# Side-chain swaps in a nanobody against bacterial acylphosphatase

Target, a bacterial acylphosphatase: MVARHIIFSGTVQGVGFRFTAHRMAARHQLTGYVRNLSDGTVEMLAQGSAGDIEDCIRDIQQSLIGHIREIKTEEAPPNPRYADFRITF

Starting nanobody (numbered sequentially, not by an antibody scheme): EVQLVESGGGLVKPGGSLRLSCAASGFTVGTDSMAWFRQAPGKEREFVSAIFYSGGTKYADSVKGRFTISRDNAKNSLYLQMNSLRAEDTAVYYCAAEVLIIISPTSSKVRMYWGQGTLVTVSS

The predicted pose of the binder on its target:
């Protein structure tokens, strides 16, 4: 199990992004969270296999094509307290 | 340096065909997702078609059955074959690419790049 911290930039708030991310994360059995940041970006922490995390990001990109200008991904320490995937604030 | 250059736009009568091309440099076509978008005067840019790194494709409902996206990895190019053109297809067509950039062993980003556009006019 790995964890990744992901920042989505672009026209990403107010377009159902967090709902889409939640749905895709559940499909890939990931844990973590997604939330809007005050700078207009969306932050996602995703935990699972590296392949599942990559597939989830690809599904989000495909579902929201044209809305995402940039996705920045960094390795993060896993946190076992995330038992599901939640939209947070 | 990533560059995308569209060509093949022009004036065509309704029912006609055009083939748009997008020449890519600074990355290899076939390793990243690419797409066509269009923007009609006074309207927001809208999705037309995409081809994903997996080879899968997606089309807007308004163009399904009439437009075909393809790529030619040997020519580092993306194409849009547009058939049965209608007046509502009049727009500037943009090529776009999602390009993966490795920053370090633990950090990466994907950035969307856009071409300058090619005008398609469908008029009697």

Every structure and outcome here reflects how a prediction model saw the interface, and none was measured in a laboratory.

## 1. F52L, E98D and V110L

The first candidate altered three binder residues. Phe52 in CDR2 lay against the target's Gln62, while in CDR3 Glu98 grazed its Gln61 and Val110 shared a backbone hydrogen bond with its Ile71. A far weaker binder was expected, and the starting design remained the reference, the best design so far. No reliable pose emerged to show which swap was responsible.

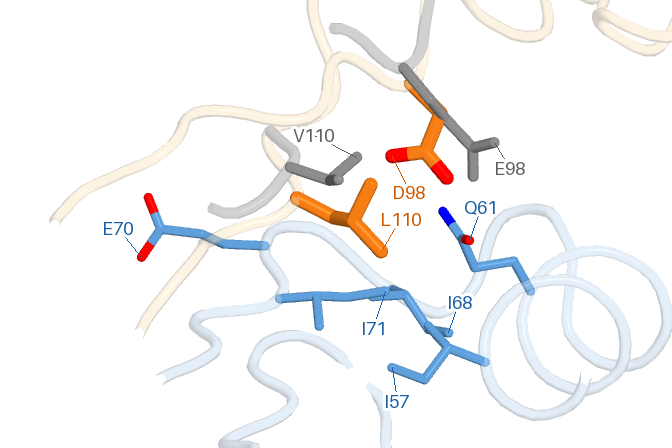
V110L and E98D, with old side chains gray, new ones orange, and target residues including Gln61 and Ile71 blue. Only one of the repeated predictions is pictured each time, with dashes for its possible hydrogen bonds; some don't hold up in repeat predictions, and the text doesn't count them.

## 2. T106K

Thr106 in CDR3 rested on the target's Glu75, their backbones joined by a hydrogen bond. With lysine, the candidate was expected to bind about as well and was not retained. Both contacts persisted, but the opposite charges formed no salt bridge.

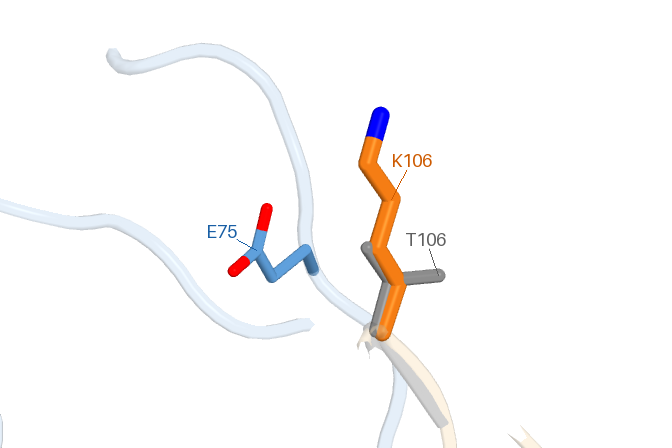
T106K beside the target's Glu75.

## 3. R111I

Arg111 in CDR3 formed a salt bridge with the target's Glu70. Isoleucine was expected to make a stronger binder, which became the reference. Ile111 had no lasting target contact, but the pose shifted. The target's Ile65 met binder Ala50 and Glu98 instead of Phe37, and binder Lys58 bonded to the backbone of target Ser63. This reseating may have outweighed losing the salt bridge and the backbone bond of binder Thr106.

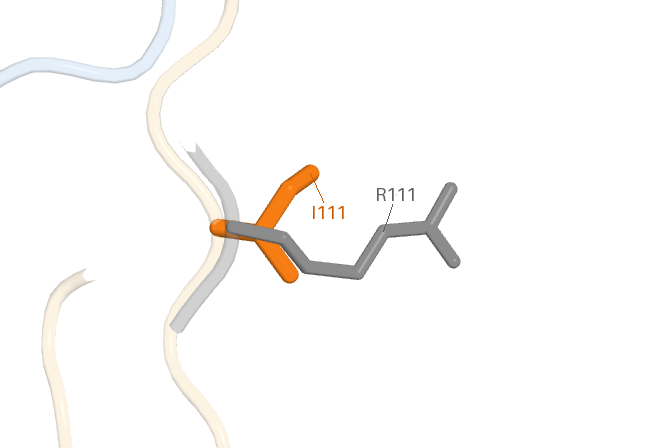
R111I, with the old binder laid onto the new pose.

## 4. V110Y

The binder's Val110 now nestled against target Ile68, Arg69 and Ile71, pairing backbones with Arg69. Tyrosine gave a candidate expected to be far weaker, and it was dropped. The complex could not be placed with confidence; perhaps the ring did not fit these surroundings.

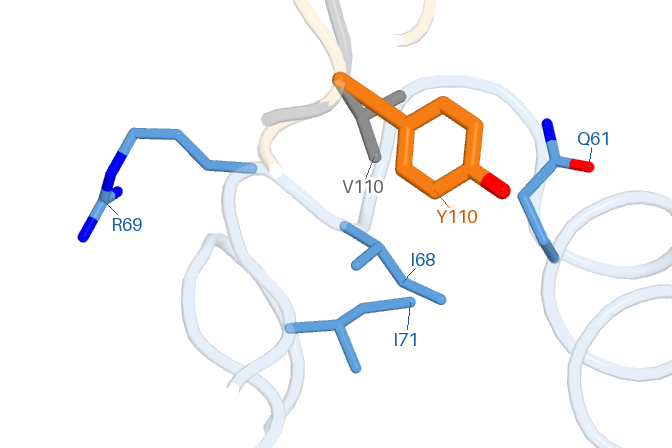
V110Y among the target's Gln61, Ile68, Arg69 and Ile71.

## 5. T31E, A35V and K109E

In CDR1, Thr31 brushed target Arg58 and Ala35 brushed target Ile65, while Lys109 in CDR3 made a salt bridge with target Glu70. The expectation was a much weaker binder, so the reference stood. No dependable pose resulted. Repulsion between the new Glu109 and target Glu70 was a plausible cause, though that swap was not isolated.

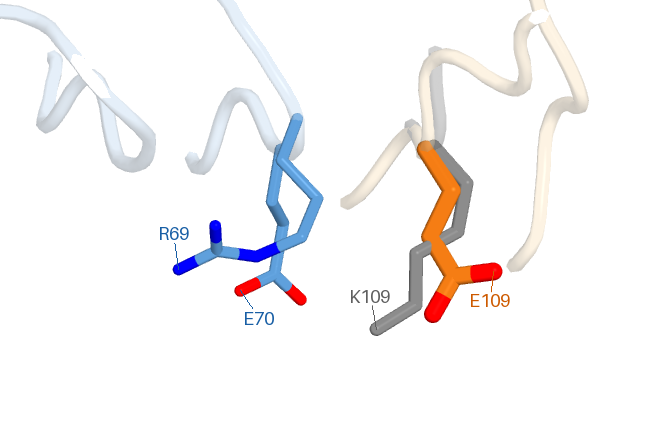
K109E near the target's Arg69 and Glu70.

## 6. V110W

Tryptophan replaced the binder's Val110, which touched target Ile68, Arg69 and Ile71. This candidate was expected to be a weaker binder, and valine stayed. The indole met target Gln61 and Ile71, and the backbone bond returned to Ile71. The shifted pose gave up contacts to target Ser63 and Ile65 that had come with R111I, possibly the price of housing the ring.

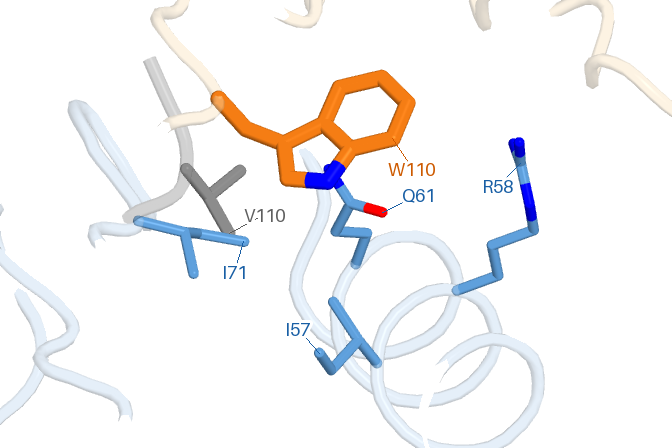
V110W with the target's Ile57, Arg58, Gln61 and Ile71.

## 7. Y53W

Tyr53 in CDR2 leaned on the target's Arg58. Tryptophan left the expected binding essentially unchanged and was not adopted. It kept the same contact, suggesting that either flat ring could lie against the arginine.

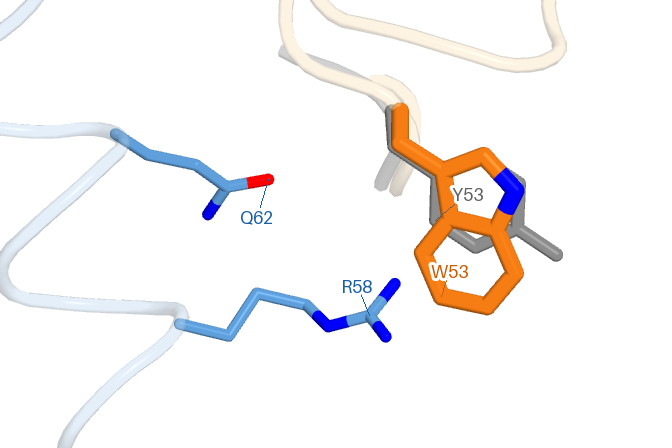
Y53W beside the target's Arg58 and Gln62.

## 8. M34V

Met34 in CDR1 only just reached the target's Ile65. The valine candidate was expected to be neither stronger nor weaker, so methionine remained. Val34 made no persistent target contact, and the faint original one had apparently mattered little.

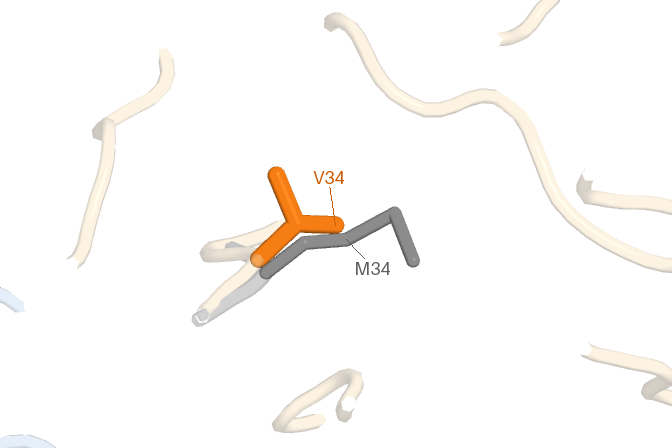
M34V in the binder.

## 9. F52H

The binder's Phe52, lying against target Gln62, became histidine. A weaker binder was expected, and the swap was discarded. His52 still touched Gln62, so the contacts alone did not explain the decline. A smaller, more polar ring may have covered this part of the helix less well.

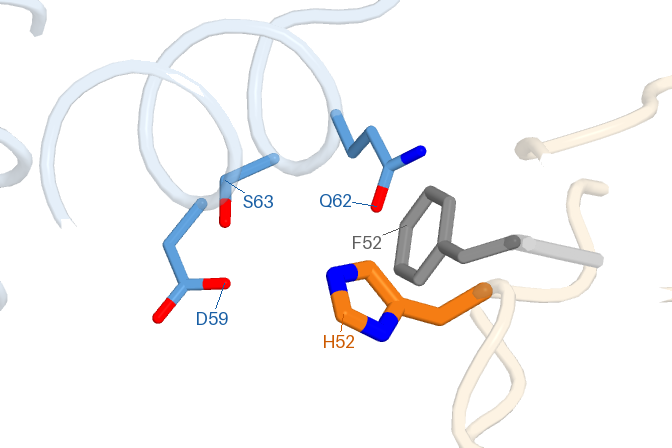
F52H near the target's Asp59, Gln62 and Ser63.

## 10. S33A

Ser33 in CDR1 skimmed the target's Gln62 and Ile65. The alanine candidate, expected to be a stronger binder, took over as the reference. Ala33 settled against Gln62, and binder Tyr53 bonded to that residue through its own backbone. Binder Phe52 also reached target Ser63, and binder Met112 reached target Ile65. Removing a hydroxyl, which is costly to bury without a partner, probably allowed a closer fit.

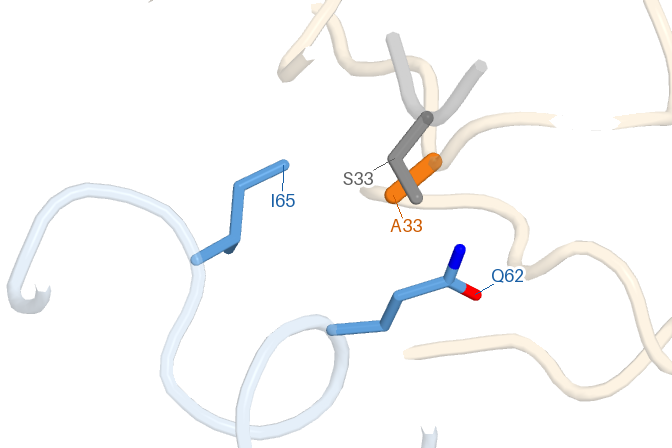
S33A with the target's Gln62 and Ile65.

## 11. V110Y

In the new reference, binder Val110 touched target Gln61 as well as Ile68, Arg69 and Ile71. Tyrosine was again expected to yield a far weaker binder and was set aside. No trustworthy pose appeared, suggesting that alanine at binder position 33 had not made room for the ring.

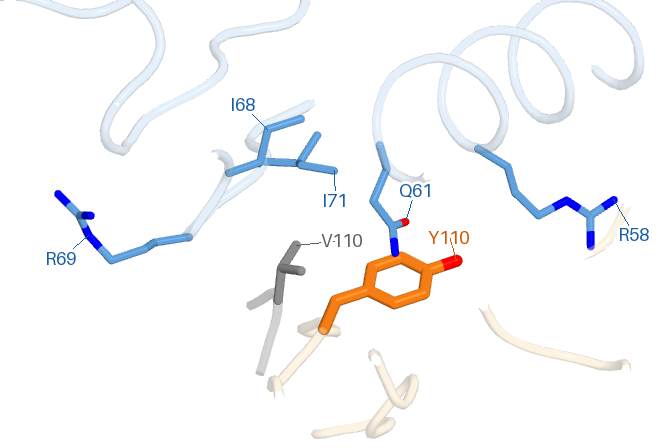
V110Y laid onto the earlier pose, near the target's Gln61, Ile68 and Ile71.

## 12. E98L

The binder's Glu98 lay against target Ile65 and hydrogen-bonded to the backbone of target Gly66. With leucine, expected binding was much weaker, and the reference held. The candidate had no well-defined pose. Leucine's side chain cannot form that hydrogen bond, which this arrangement may have needed.

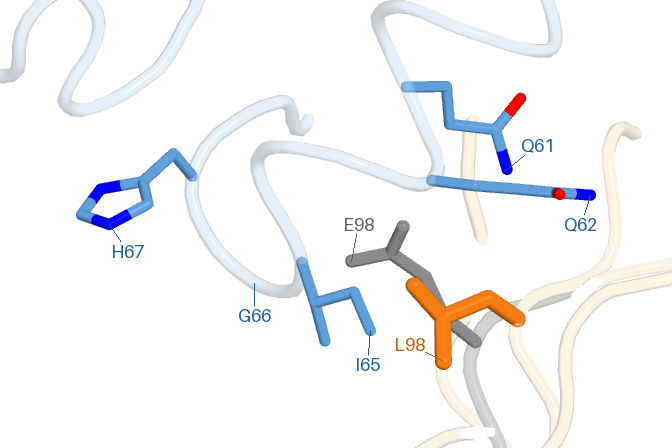
E98L near the target's Gln61, Ile65 and Gly66.

## 13. Y53W

By now binder Tyr53 touched both Arg58 and Gln62 of the target. Tryptophan was expected to give a comparable binder, so tyrosine stayed. The indole added packing against target Asp55 and a hydrogen bond to target Asp59, without evident benefit.

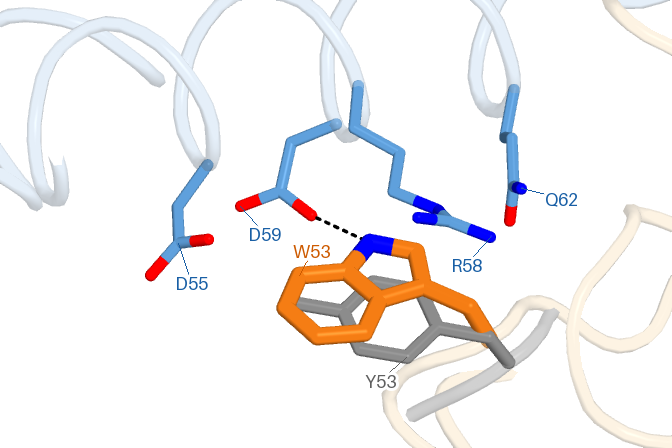
Y53W among the target's Asp55, Arg58, Asp59 and Gln62.

## 14. E98L, I103L and V110Y

Three CDR3 residues changed together. Glu98 had engaged target Ile65 and Gly66, Ile103 had no regular partner, and Val110 had touched target Gln61, Ile68, Arg69 and Ile71. The candidate was expected to be a far stronger binder, and all three swaps entered the reference.

In a shifted pose, Leu98 lay against target Gln61, Ile65 and Ile68, and Leu103 reached target Lys72. Tyr110 hydrogen-bonded to target Glu54, touched Gln61 and Ile71, and paired backbones with Ile71. Binder Thr106 regained its backbone bond, although several contacts that came with S33A disappeared.

E98L and V110Y had each been strongly unfavorable alone in the same reference, so the swaps appeared to depend on one another. Leucine at 98 may have supplied hydrophobic packing in a pose that could house the tyrosine. The contribution of I103L was never separated.

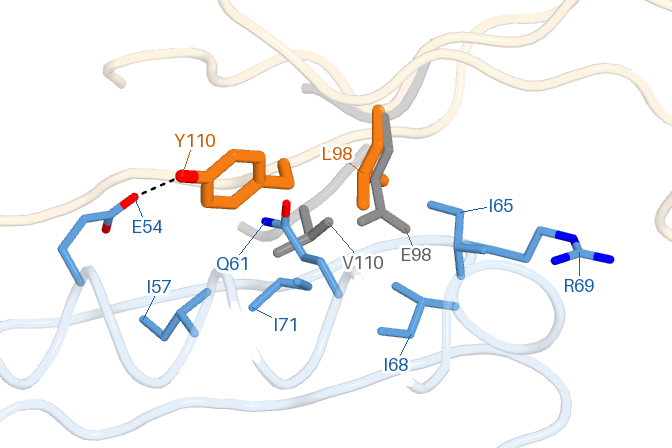
V110Y and E98L with the target's Glu54, Gln61, Ile65, Ile68 and Ile71.

## 15. S108H

Ser108 in CDR3 paired backbones with the target's Thr73. A binder of similar strength was expected with histidine, and serine was kept. His108 preserved the pairing and added hydrogen bonds to target Glu54 and Thr73, which perhaps only replaced bonds to water.

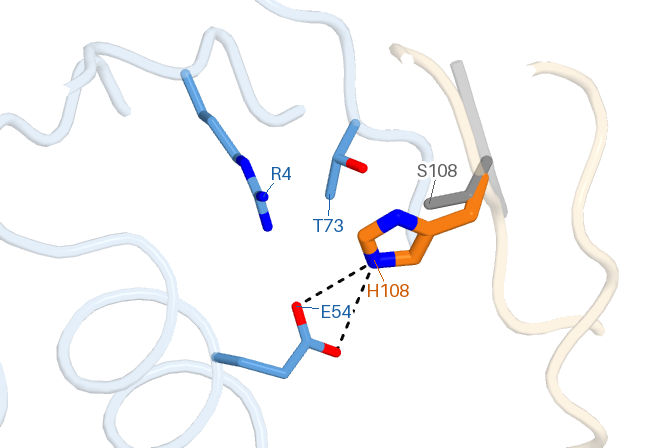
S108H near the target's Arg4, Glu54 and Thr73.

## 16. F52Q, L98V and Y110W

Binder Phe52 covered target Gln62 and Ile65, binder Leu98 met target Gln61, Ile65 and Ile68, and binder Tyr110 engaged target Glu54, Gln61 and Ile71. Swapping all three was expected to weaken binding greatly, so none was kept. Gln52 hydrogen-bonded to Gln62 but left Ile65, Val98 reached only Gln61, and Trp110 lacked the bond to Glu54. Any of these losses could have contributed.

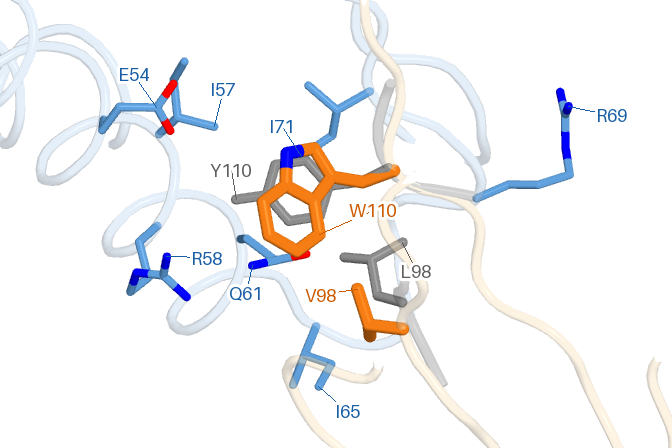
Y110W and L98V with the target's Glu54, Gln61, Ile65 and Ile71.

## 17. Y53R

Arginine replaced the binder's Tyr53, which rested on target Arg58. Expected strength hardly moved, and the reference was unchanged. The swap put two positive charges close together, yet the site seemed tolerant, perhaps because water screened them.

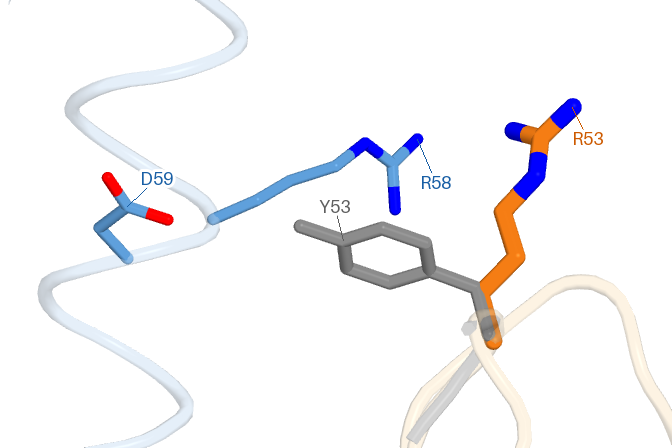
Y53R beside the target's Arg58 and Asp59.

## 18. F52I, L103Y and I111L

The binder's Phe52 touched target Gln62 and Ile65, its Leu103 touched target Lys72, and its Ile111 grazed target Arg69 and Glu70. This candidate was expected to be weaker and went no further. Leu111 gained packing against Glu70, but Ile52 lost Ile65 and Tyr103 lost Lys72. Either loss might have accounted for the decline.

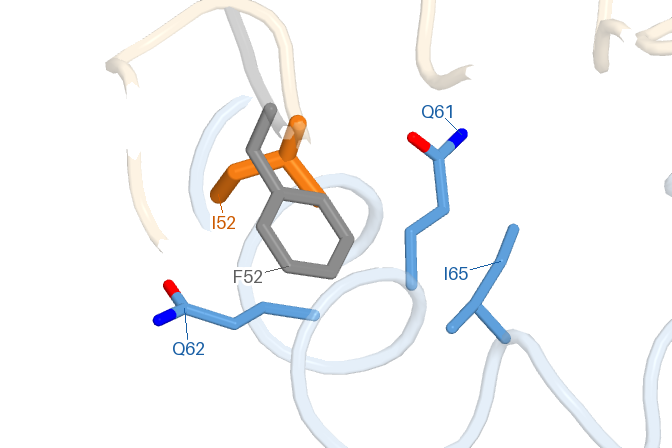
F52I near the target's Gln61, Gln62 and Ile65.

## 19. A33N, Y53W and Y110W

The binder's Ala33 lightly touched target Gln61 and Ile65, its Tyr53 lay on target Arg58, and its Tyr110 bonded to target Glu54. A far weaker binder was expected, leaving the reference in place. Asn33 hydrogen-bonded to Gln61, Trp53 stayed on Arg58, and Trp110 packed broadly without bonding to Glu54. Binder Phe52 and Leu98 both lost Ile65, and binder Lys58 lost its bond to target Ser63. The added bulk may have loosened the fit, but no single swap could be blamed.

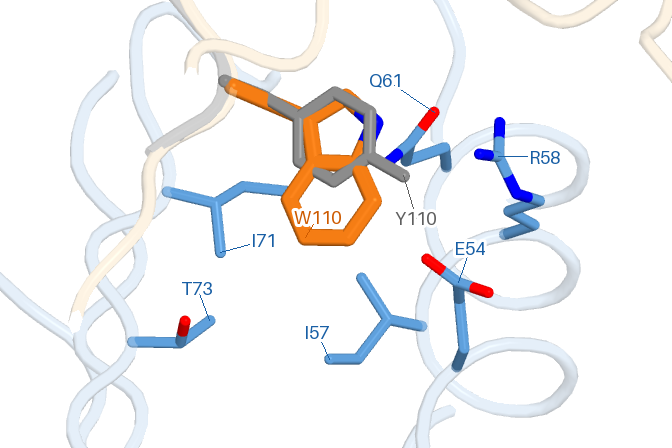
Y110W among the target's Glu54, Ile57, Gln61, Ile71 and Thr73.

## What the predictions favored

The best design was candidate 14, carrying S33A, E98L, I103L, V110Y and R111I. Its interface was confidently modelled, and it was expected to be a far stronger binder than the start.

Final nanobody: EVQLVESGGGLVKPGGSLRLSCAASGFTVGTDAMAWFRQAPGKEREFVSAIFYSGGTKYADSVKGRFTISRDNAKNSLYLQMNSLRAEDTAVYYCAALVLIILSPTSSKYIMYWGQGTLVTVSS

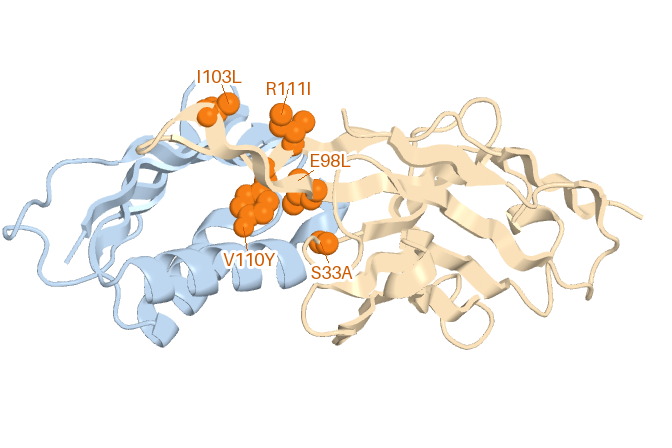
The final complex, with the target pale blue, the binder pale orange, and side chains that differ from the start as orange spheres.

The predictions favored a binder that paired with the target's strand and covered the neighboring helix. Binder Thr106, Ser108, Tyr110 and Met112 made backbone bonds to target Glu75, Thr73, Ile71 and Arg69, respectively. On the helix, target Ile65 was surrounded by the binder's nonpolar Phe47, Ala50, Phe52 and Leu98.

The preferred binder side chains were a small alanine at 33, phenylalanine at 52, and isoleucine over arginine at 111. Leucine at 98 and a tyrosine at 110 that reached target Glu54 were favored only when introduced together, alongside Leu103. Positions 34, 53, 106 and 108 tolerated the swaps tried but gained nothing from them. The predictions argued against introducing Leu98 or Tyr110 alone, against histidine at 52 or tryptophan at 110, and against combinations that drew positions 52 and 98 away from the target's Ile65.